Side-chain swaps in a nanobody against RusA

The target is the crossover junction endodeoxyribonuclease RusA: MSMVYFFVPGKVQGKARPRFSSRSGTVYTPGKTKSYERQIAEAYEAQHGPCFEGAVMVVIEAVFPIPKSWPRAKKAEALAGKLPPGKPDIDNILKVVLDGLNGIAYEDDKQVVLTQCKKVYADTTRPAGLYVHVIHLDSPHE

The starting nanobody, numbered sequentially along its chain, is: QVQLVESGGGLVQAEGSLRLSCLVSGDSGITVEMGWYRQAPGKQREFVARILLDLFIGYADSVRGRFTISKDNSKKTLYLQMGSLQPEDTAVYYCRLVSWGEYWGQGTQVTVSS

This is the structural model for those sequences.
Amino acid sequence: MSMVYFFVPGKVQGKARPRFSSRSGTVYTPGKTKSYERQIAEAYEAQHGPCFEGAVMVVIEAVFPIPKSWPRAKKAEALAGKLPPGKPDIDNILKVVLDGLNGIAYEDDKQVVLTQCKKVYADTTRPAGLYVHVIHLDSPHE
Amino acid sequence: QVQLVESGGGLVQAEGSLRLSCLVSGDSGITVEMGWYRQAPGKQREFVARILLDLFIGYADSVRGRFTISKDNSKKTLYLQMGSLQPEDTAVYYCRLVSWGEYWGQGTQVTVSS
């Protein structure tokens, strides 16, 4: 299998910044981020995705719900791509996905040689959530 | 939502050429792959050529140097230019698009006579 596609339903989350614990003297990641990273890993594993060797690409589309309370004109701007989705920031979305797949889709995220990450509002054709492709560049048919 | 329609297949003599087309309609989000696959009688479907993210072109070893994949985004059309055709290229050729999911066309028959 040279490509794995998966979907994580629910509100898109980003990587929480690591925290330093003065009590234990260690760096830790807040529990909310750990839970989302686990959801990402589980969604990949549910597709029977391998741990790829060599170069991979990761393509991400973060799909945000359009609030029902918005005026029609504002909803139209969101659908046209003229109104950016709010938090989480795109760099935090990329980070949480790459970290969630580390040791799962690849042994080390240095294997990721290309990414695309896009934030959009949901239209009527698909649910809001996180859409991810993991693509192996070193195909065996070379 | 996404529909793929292949055309351009037919009967051609060995060493001949054909150009396959795949018209894409509908919305699909980020297009990850557009590619060509083929299935000969009694064989499994096999990879022929693909374009990943409009950046990376790959070919099966059996067609490298003879086939050329390309696309025209303004016409929403994927092409496969097939040259130096051999009887072993006889197959049903399928267009594939990967985005939110995997989409296939109906296939177009290519028959290469000796």

All structures and binding effects here are computed, not measured, and may be mistaken.

The first variant carries G29I in CDR1, and its predicted affinity is lower than that of the starting design. The original glycine only grazes the target's E61 and R126, and with isoleucine there the nanobody cannot be placed reliably. A branched side chain may crowd this spot, or the loop may need the backbone freedom of glycine. The starting design remains the running best.

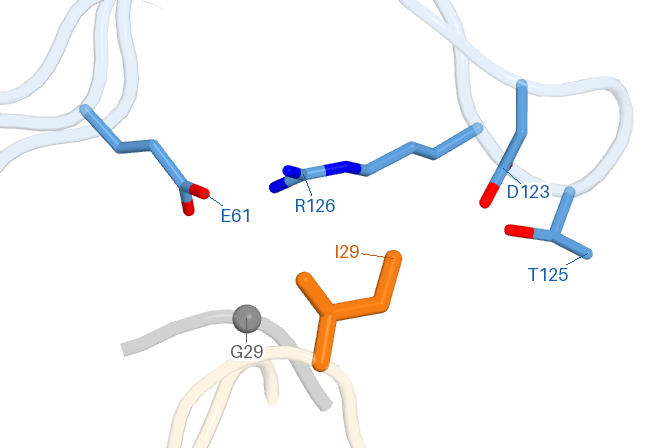
G29I beside target E61, D123, T125 and R126, with the old side chain in gray, the new one in orange and target residues in blue. These views use one predicted model apiece and draw its polar contacts as dashes; a bond that most other predictions lack is treated as absent in the text.

Pairing F56Y in CDR2 with S99Q in CDR3 leaves predicted affinity about the same. F56 lies against the target's nonpolar M57, L114 and L137, whereas tyrosine keeps only M57. At binder position 99, serine and glutamine both hydrogen-bond to target H133 through the backbone, which may explain the tolerance for a new side chain. The separate effects are unknown, and neither swap is kept.

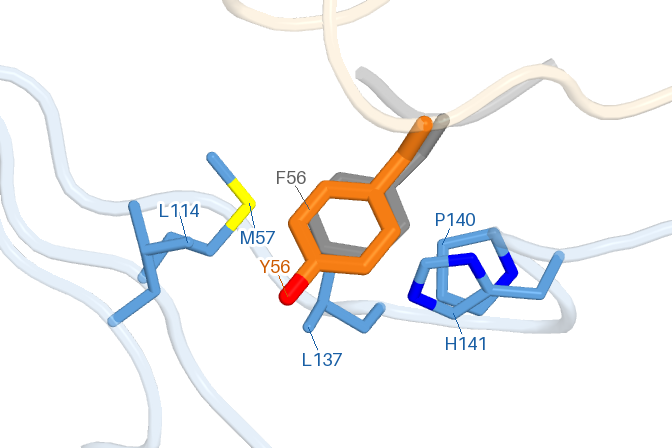
F56Y with target M57, L114, L137, P140 and H141.

With G29I/L52I, predicted affinity is much lower. The glycine beside target E61 and R126 is again replaced, and so is a CDR2 leucine that rests on target M57. No dependable binding arrangement emerges. The fall exceeds that of G29I alone, suggesting that isoleucine's branch near the backbone fits poorly at position 52, though L52I is not tried by itself. Both swaps are dropped.

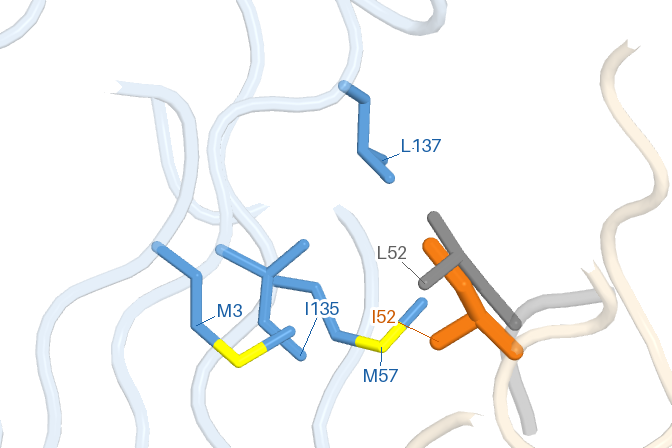
L52I with target M3, M57, I135 and L137.

W100P, in CDR3, gives higher predicted affinity. The tryptophan spreads across target Y5, E61, R126 and Y131, and its backbone hydrogen-bonds to Y5. The compact proline gives up that bond and sits against Y5 and H133. Elsewhere, binder D27 forms a salt bridge with target R126 and the S99 side chain hydrogen-bonds to H133, while binder V32, L53 and V98 lose touch with target I135, V59 and M3, respectively. Proline may stiffen the loop in a useful shape, and removing the large ring may free R126 to pair with D27. This variant becomes the running best.

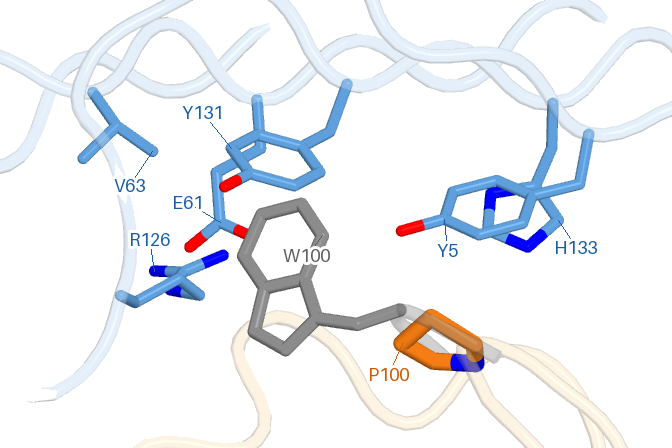
W100P among target Y5, E61, V63, R126, Y131 and H133.

Predicted affinity drops sharply with V32Y in CDR1. In the running best this valine nestles against target H133, and with tyrosine the modelled complex is no longer trustworthy. The likely cause is a large ring in a space suited to a small nonpolar group. Valine stays.

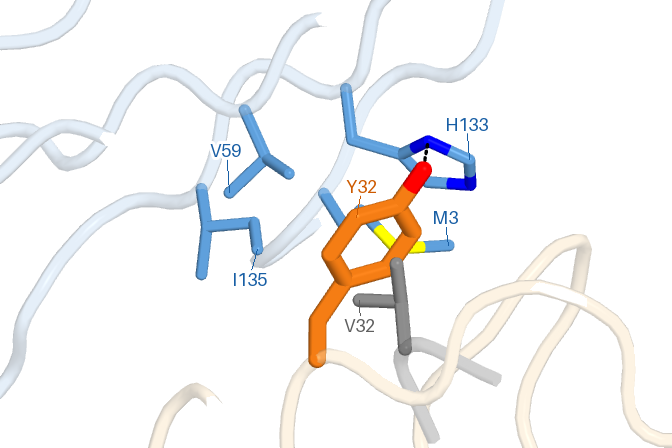
V32Y facing target M3, V59, H133 and I135.

The CDR1 variant S28T/E33L has lower predicted affinity. Neither serine nor threonine at position 28 engages the target consistently, and at position 33 glutamate's contact with target M3 gives way to a leucine contact with M1. Binder L53 regains target V59 and P100 reaches Y131, but the salt bridge from D27 to target R126 disappears, and S99 bonds to H133 through its backbone instead of its side chain. These polar losses may outweigh the added packing. Neither swap can be singled out, and the pair is set aside.

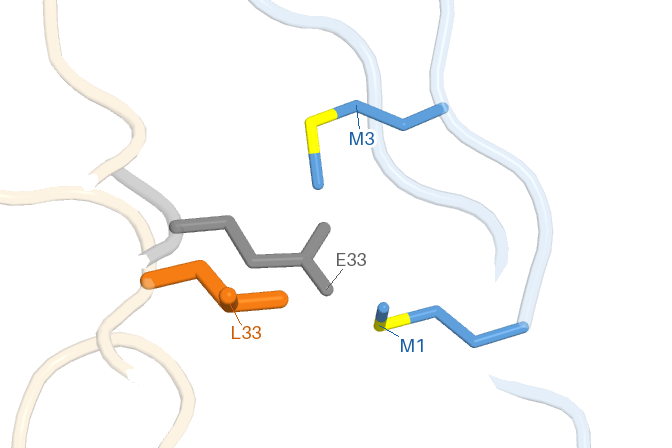
E33L near target M1 and M3.

M34L, also in CDR1, makes predicted affinity much lower and leaves the nanobody's placement uncertain. The methionine has no lasting contact with the target, so contacts do not explain the result. This position usually points into the nanobody's core, where a change of shape could disturb the loop above it. Methionine is retained.

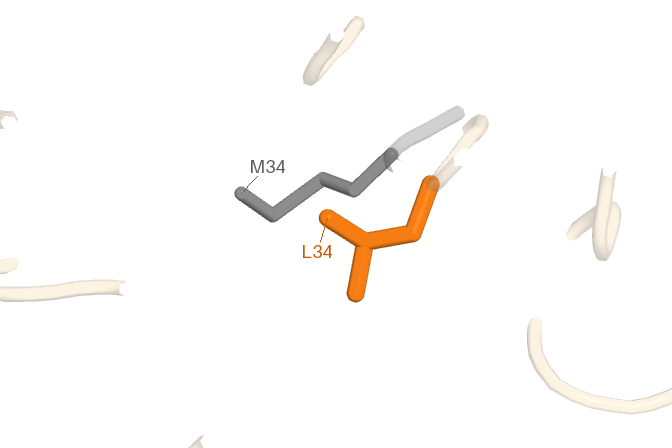
M34L, with no target residue close enough to be drawn.

For V98I in CDR3, predicted affinity is essentially unchanged. Neither the valine of the running best nor the isoleucine holds a contact with the target, so the extra carbon probably has little to gain or disturb. The swap is not adopted.

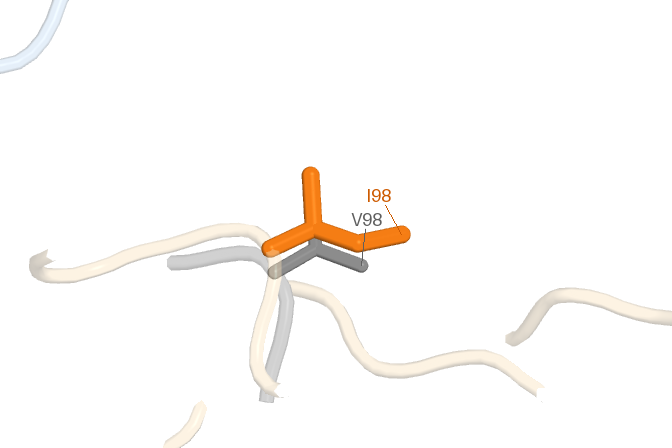
V98I, with no target residue near enough to appear.

Swapping I30H in CDR1 results in much lower predicted affinity. The isoleucine lies across target V59, E61 and K118, and its backbone hydrogen-bonds to E61. Although glutamate and lysine have charged tips, their carbon stems can join valine in a nonpolar surface. Histidine's flat, polar ring presumably fits that surface poorly, and no convincing complex is found. Isoleucine stays.

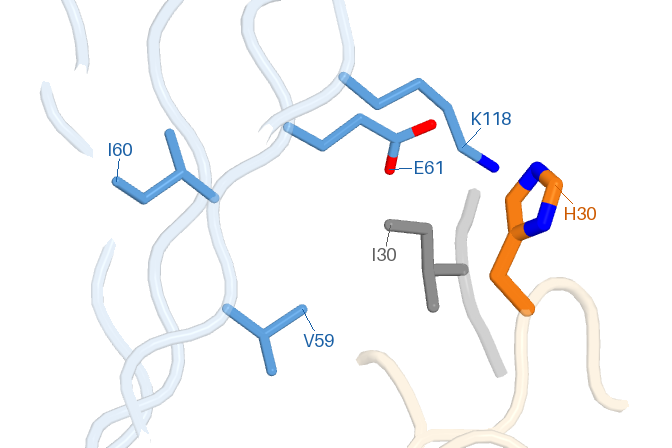
I30H against target V59, I60, E61 and K118.

Predicted affinity is also much lower for F56N in CDR2. In the running best the phenylalanine covers target M1, M57 and L137, while the asparagine variant has no well-defined position on the target. Given that tyrosine was tolerated in an earlier pair, this patch seems to call for a large ring, which a short polar amide cannot replace. The swap is discarded.

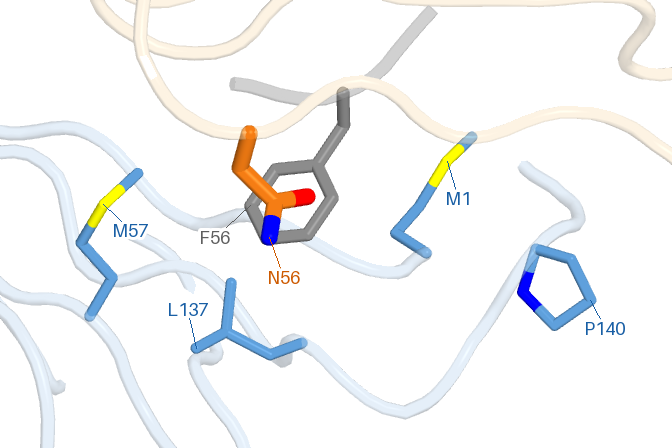
F56N with target M1, M57, L137 and P140.

G29S in CDR1 brings a steep fall in predicted affinity. Glycine again only brushes target E61 and R126, yet serine leaves the binding geometry unresolved. Since both a small polar residue and a larger nonpolar one fare poorly here, the loop probably needs a backbone shape, or a close approach, that only glycine allows. Glycine is kept.

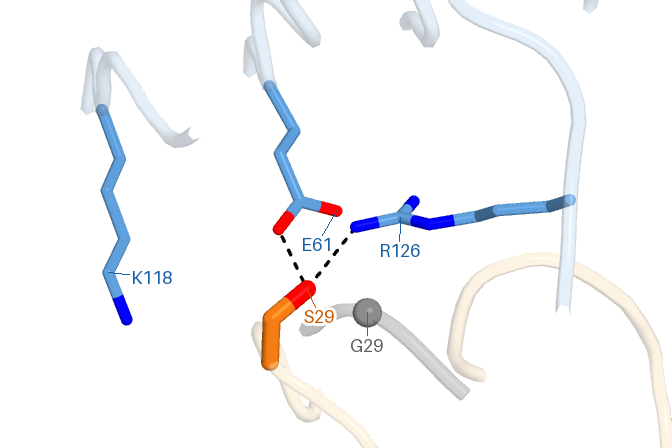
G29S near target E61, K118 and R126.

With L53Q in CDR2, predicted affinity is far lower. Leucine meets the target's M57, a good match between nonpolar side chains, but the glutamine variant cannot be positioned with confidence. Burying an amide against methionine would cost hydrogen bonds to water with little in return, which may account for the loss. The running best is unchanged.

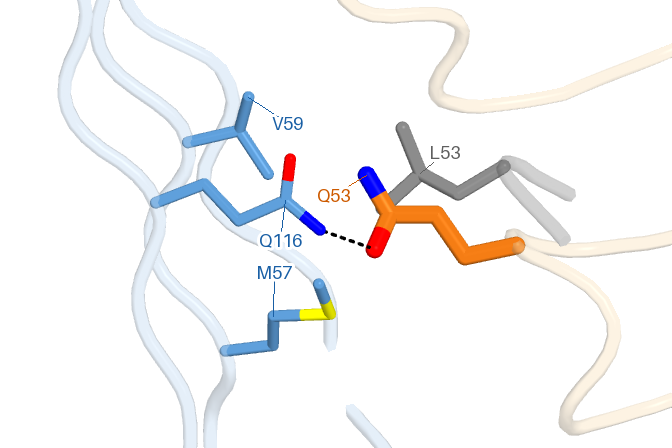
L53Q beside target M57, V59 and Q116.

Combining E33L in CDR1 with G58K in CDR2 yields higher predicted affinity. Leucine takes over glutamate's contact with target M3, putting a nonpolar group against the methionine. Glycine 58 has no regular partner, whereas lysine reaches the target's terminal E142 and forms a salt bridge. Both changes make chemical sense, but their shares cannot be separated, and E33L was earlier part of a pair with lower predicted affinity. Both are carried forward with W100P as the new running best.

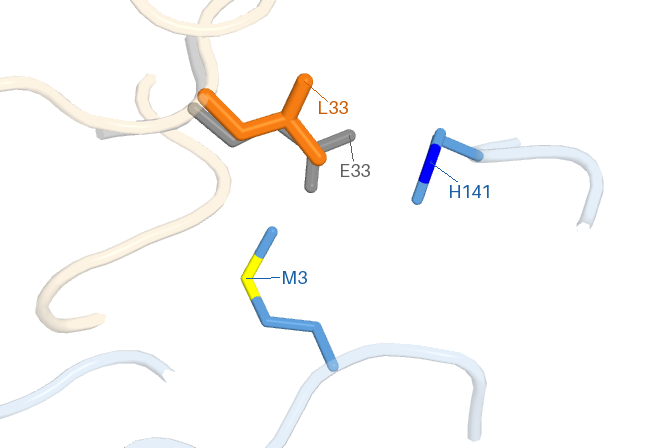
E33L with target M3 and H141.

L33S, at the newly changed CDR1 position, makes predicted affinity much lower. Serine still touches target M3 but offers far less nonpolar surface than leucine. Binder S28 gains hydrogen bonds to target D123 and T125, while D27 loses its salt bridge with R126 and I30 leaves V59 and K118. The loop appears to shift, and the new bonds seem a poor exchange for its former hold. Leucine remains.

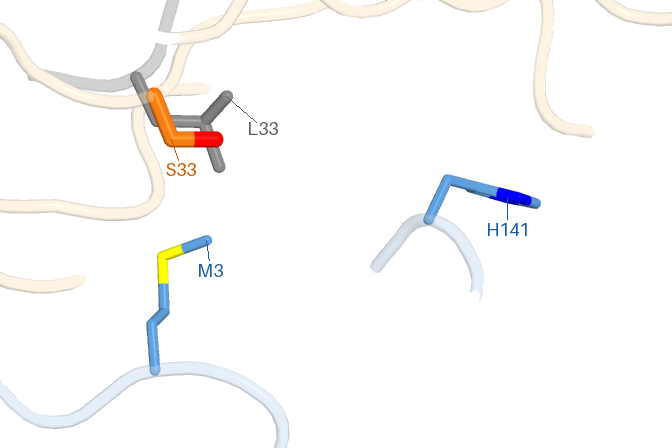
L33S next to target M3 and H141.

The variant L53N/G101K has far lower predicted affinity and no credible modelled complex. In the running best, L53 of CDR2 rests on target M57, V59 and Q116, while G101 of CDR3 just skims Y5. An amide at position 53 echoes the result for L53Q, although a long, charged lysine in place of glycine could also be responsible. Neither swap is kept.

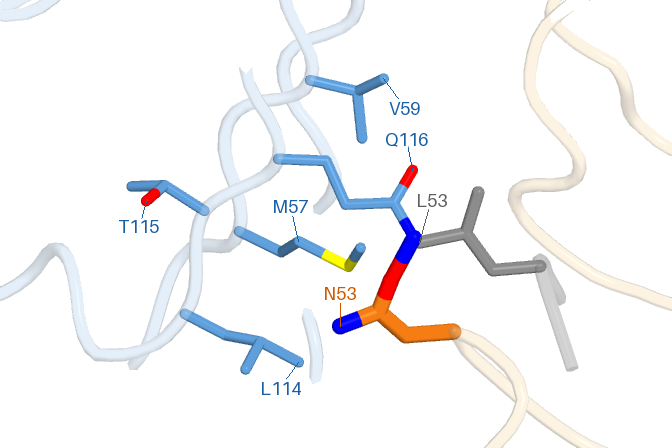
L53N with target M57, V59, L114, T115 and Q116.

D27V in CDR1 lowers predicted affinity. Aspartate lies against target R126 and forms a salt bridge with it, whereas the uncharged valine finds no stable partner. Binder S28 picks up hydrogen bonds to target D123, T125 and R126, but I30 loses target V59 and P100 loses H133. The charge pair thus appears to help seat the nanobody as well as attract it. Aspartate stays.

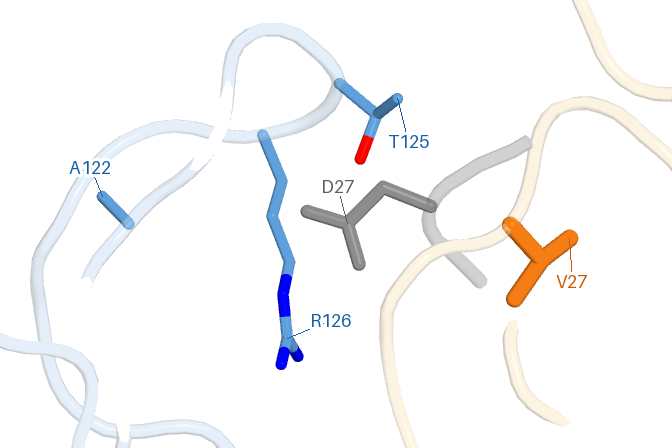
D27V near target A122, T125 and R126.

The best design overall carries E33L/G58K/W100P. Its predicted affinity is much higher than that of the starting nanobody, though confidence in its modelled interface is only moderate.

Its sequence is: QVQLVESGGGLVQAEGSLRLSCLVSGDSGITVLMGWYRQAPGKQREFVARILLDLFIKYADSVRGRFTISKDNSKKTLYLQMGSLQPEDTAVYYCRLVSPGEYWGQGTQVTVSS

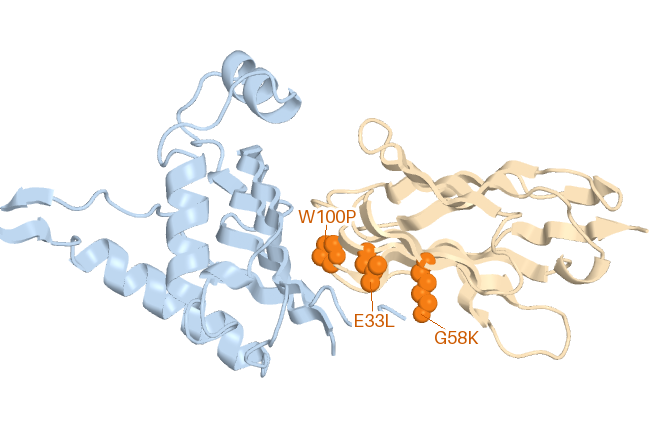
The whole final complex, with the target in pale blue, the nanobody in pale orange and the side chains that differ from the start as orange spheres.

Against RusA, the predictions favor a binder that covers the exposed face of the target's strands with well-fitted nonpolar side chains. Binder I30 lies over target V59, E61 and K118, a small V32 meets H133, and L33 meets M3. In CDR2, L52 contacts target I135, L53 covers M57, V59 and Q116, and the ring of F56 lies on L114 and L137. At binder position 100, a compact proline against target Y5 and H133 is preferred to tryptophan.

Around this surface, the predictions favor complementary charges: an acidic residue at binder position 27 for target R126 and, less certainly because it arrived in a pair, lysine at 58 for target E142. Binder S99 and R50 add hydrogen bonds to target H133 and the backbone of H141. They also favor keeping binder G29 and M34, which seem to matter despite little or no contact. The swaps to avoid are polar replacements at binder positions 30 and 53, small polar residues at 33 and 56, a bulky ring at 32 and loss of the charge at 27. New hydrogen bonds at the rim are not predicted to make up for a lost salt bridge and looser packing.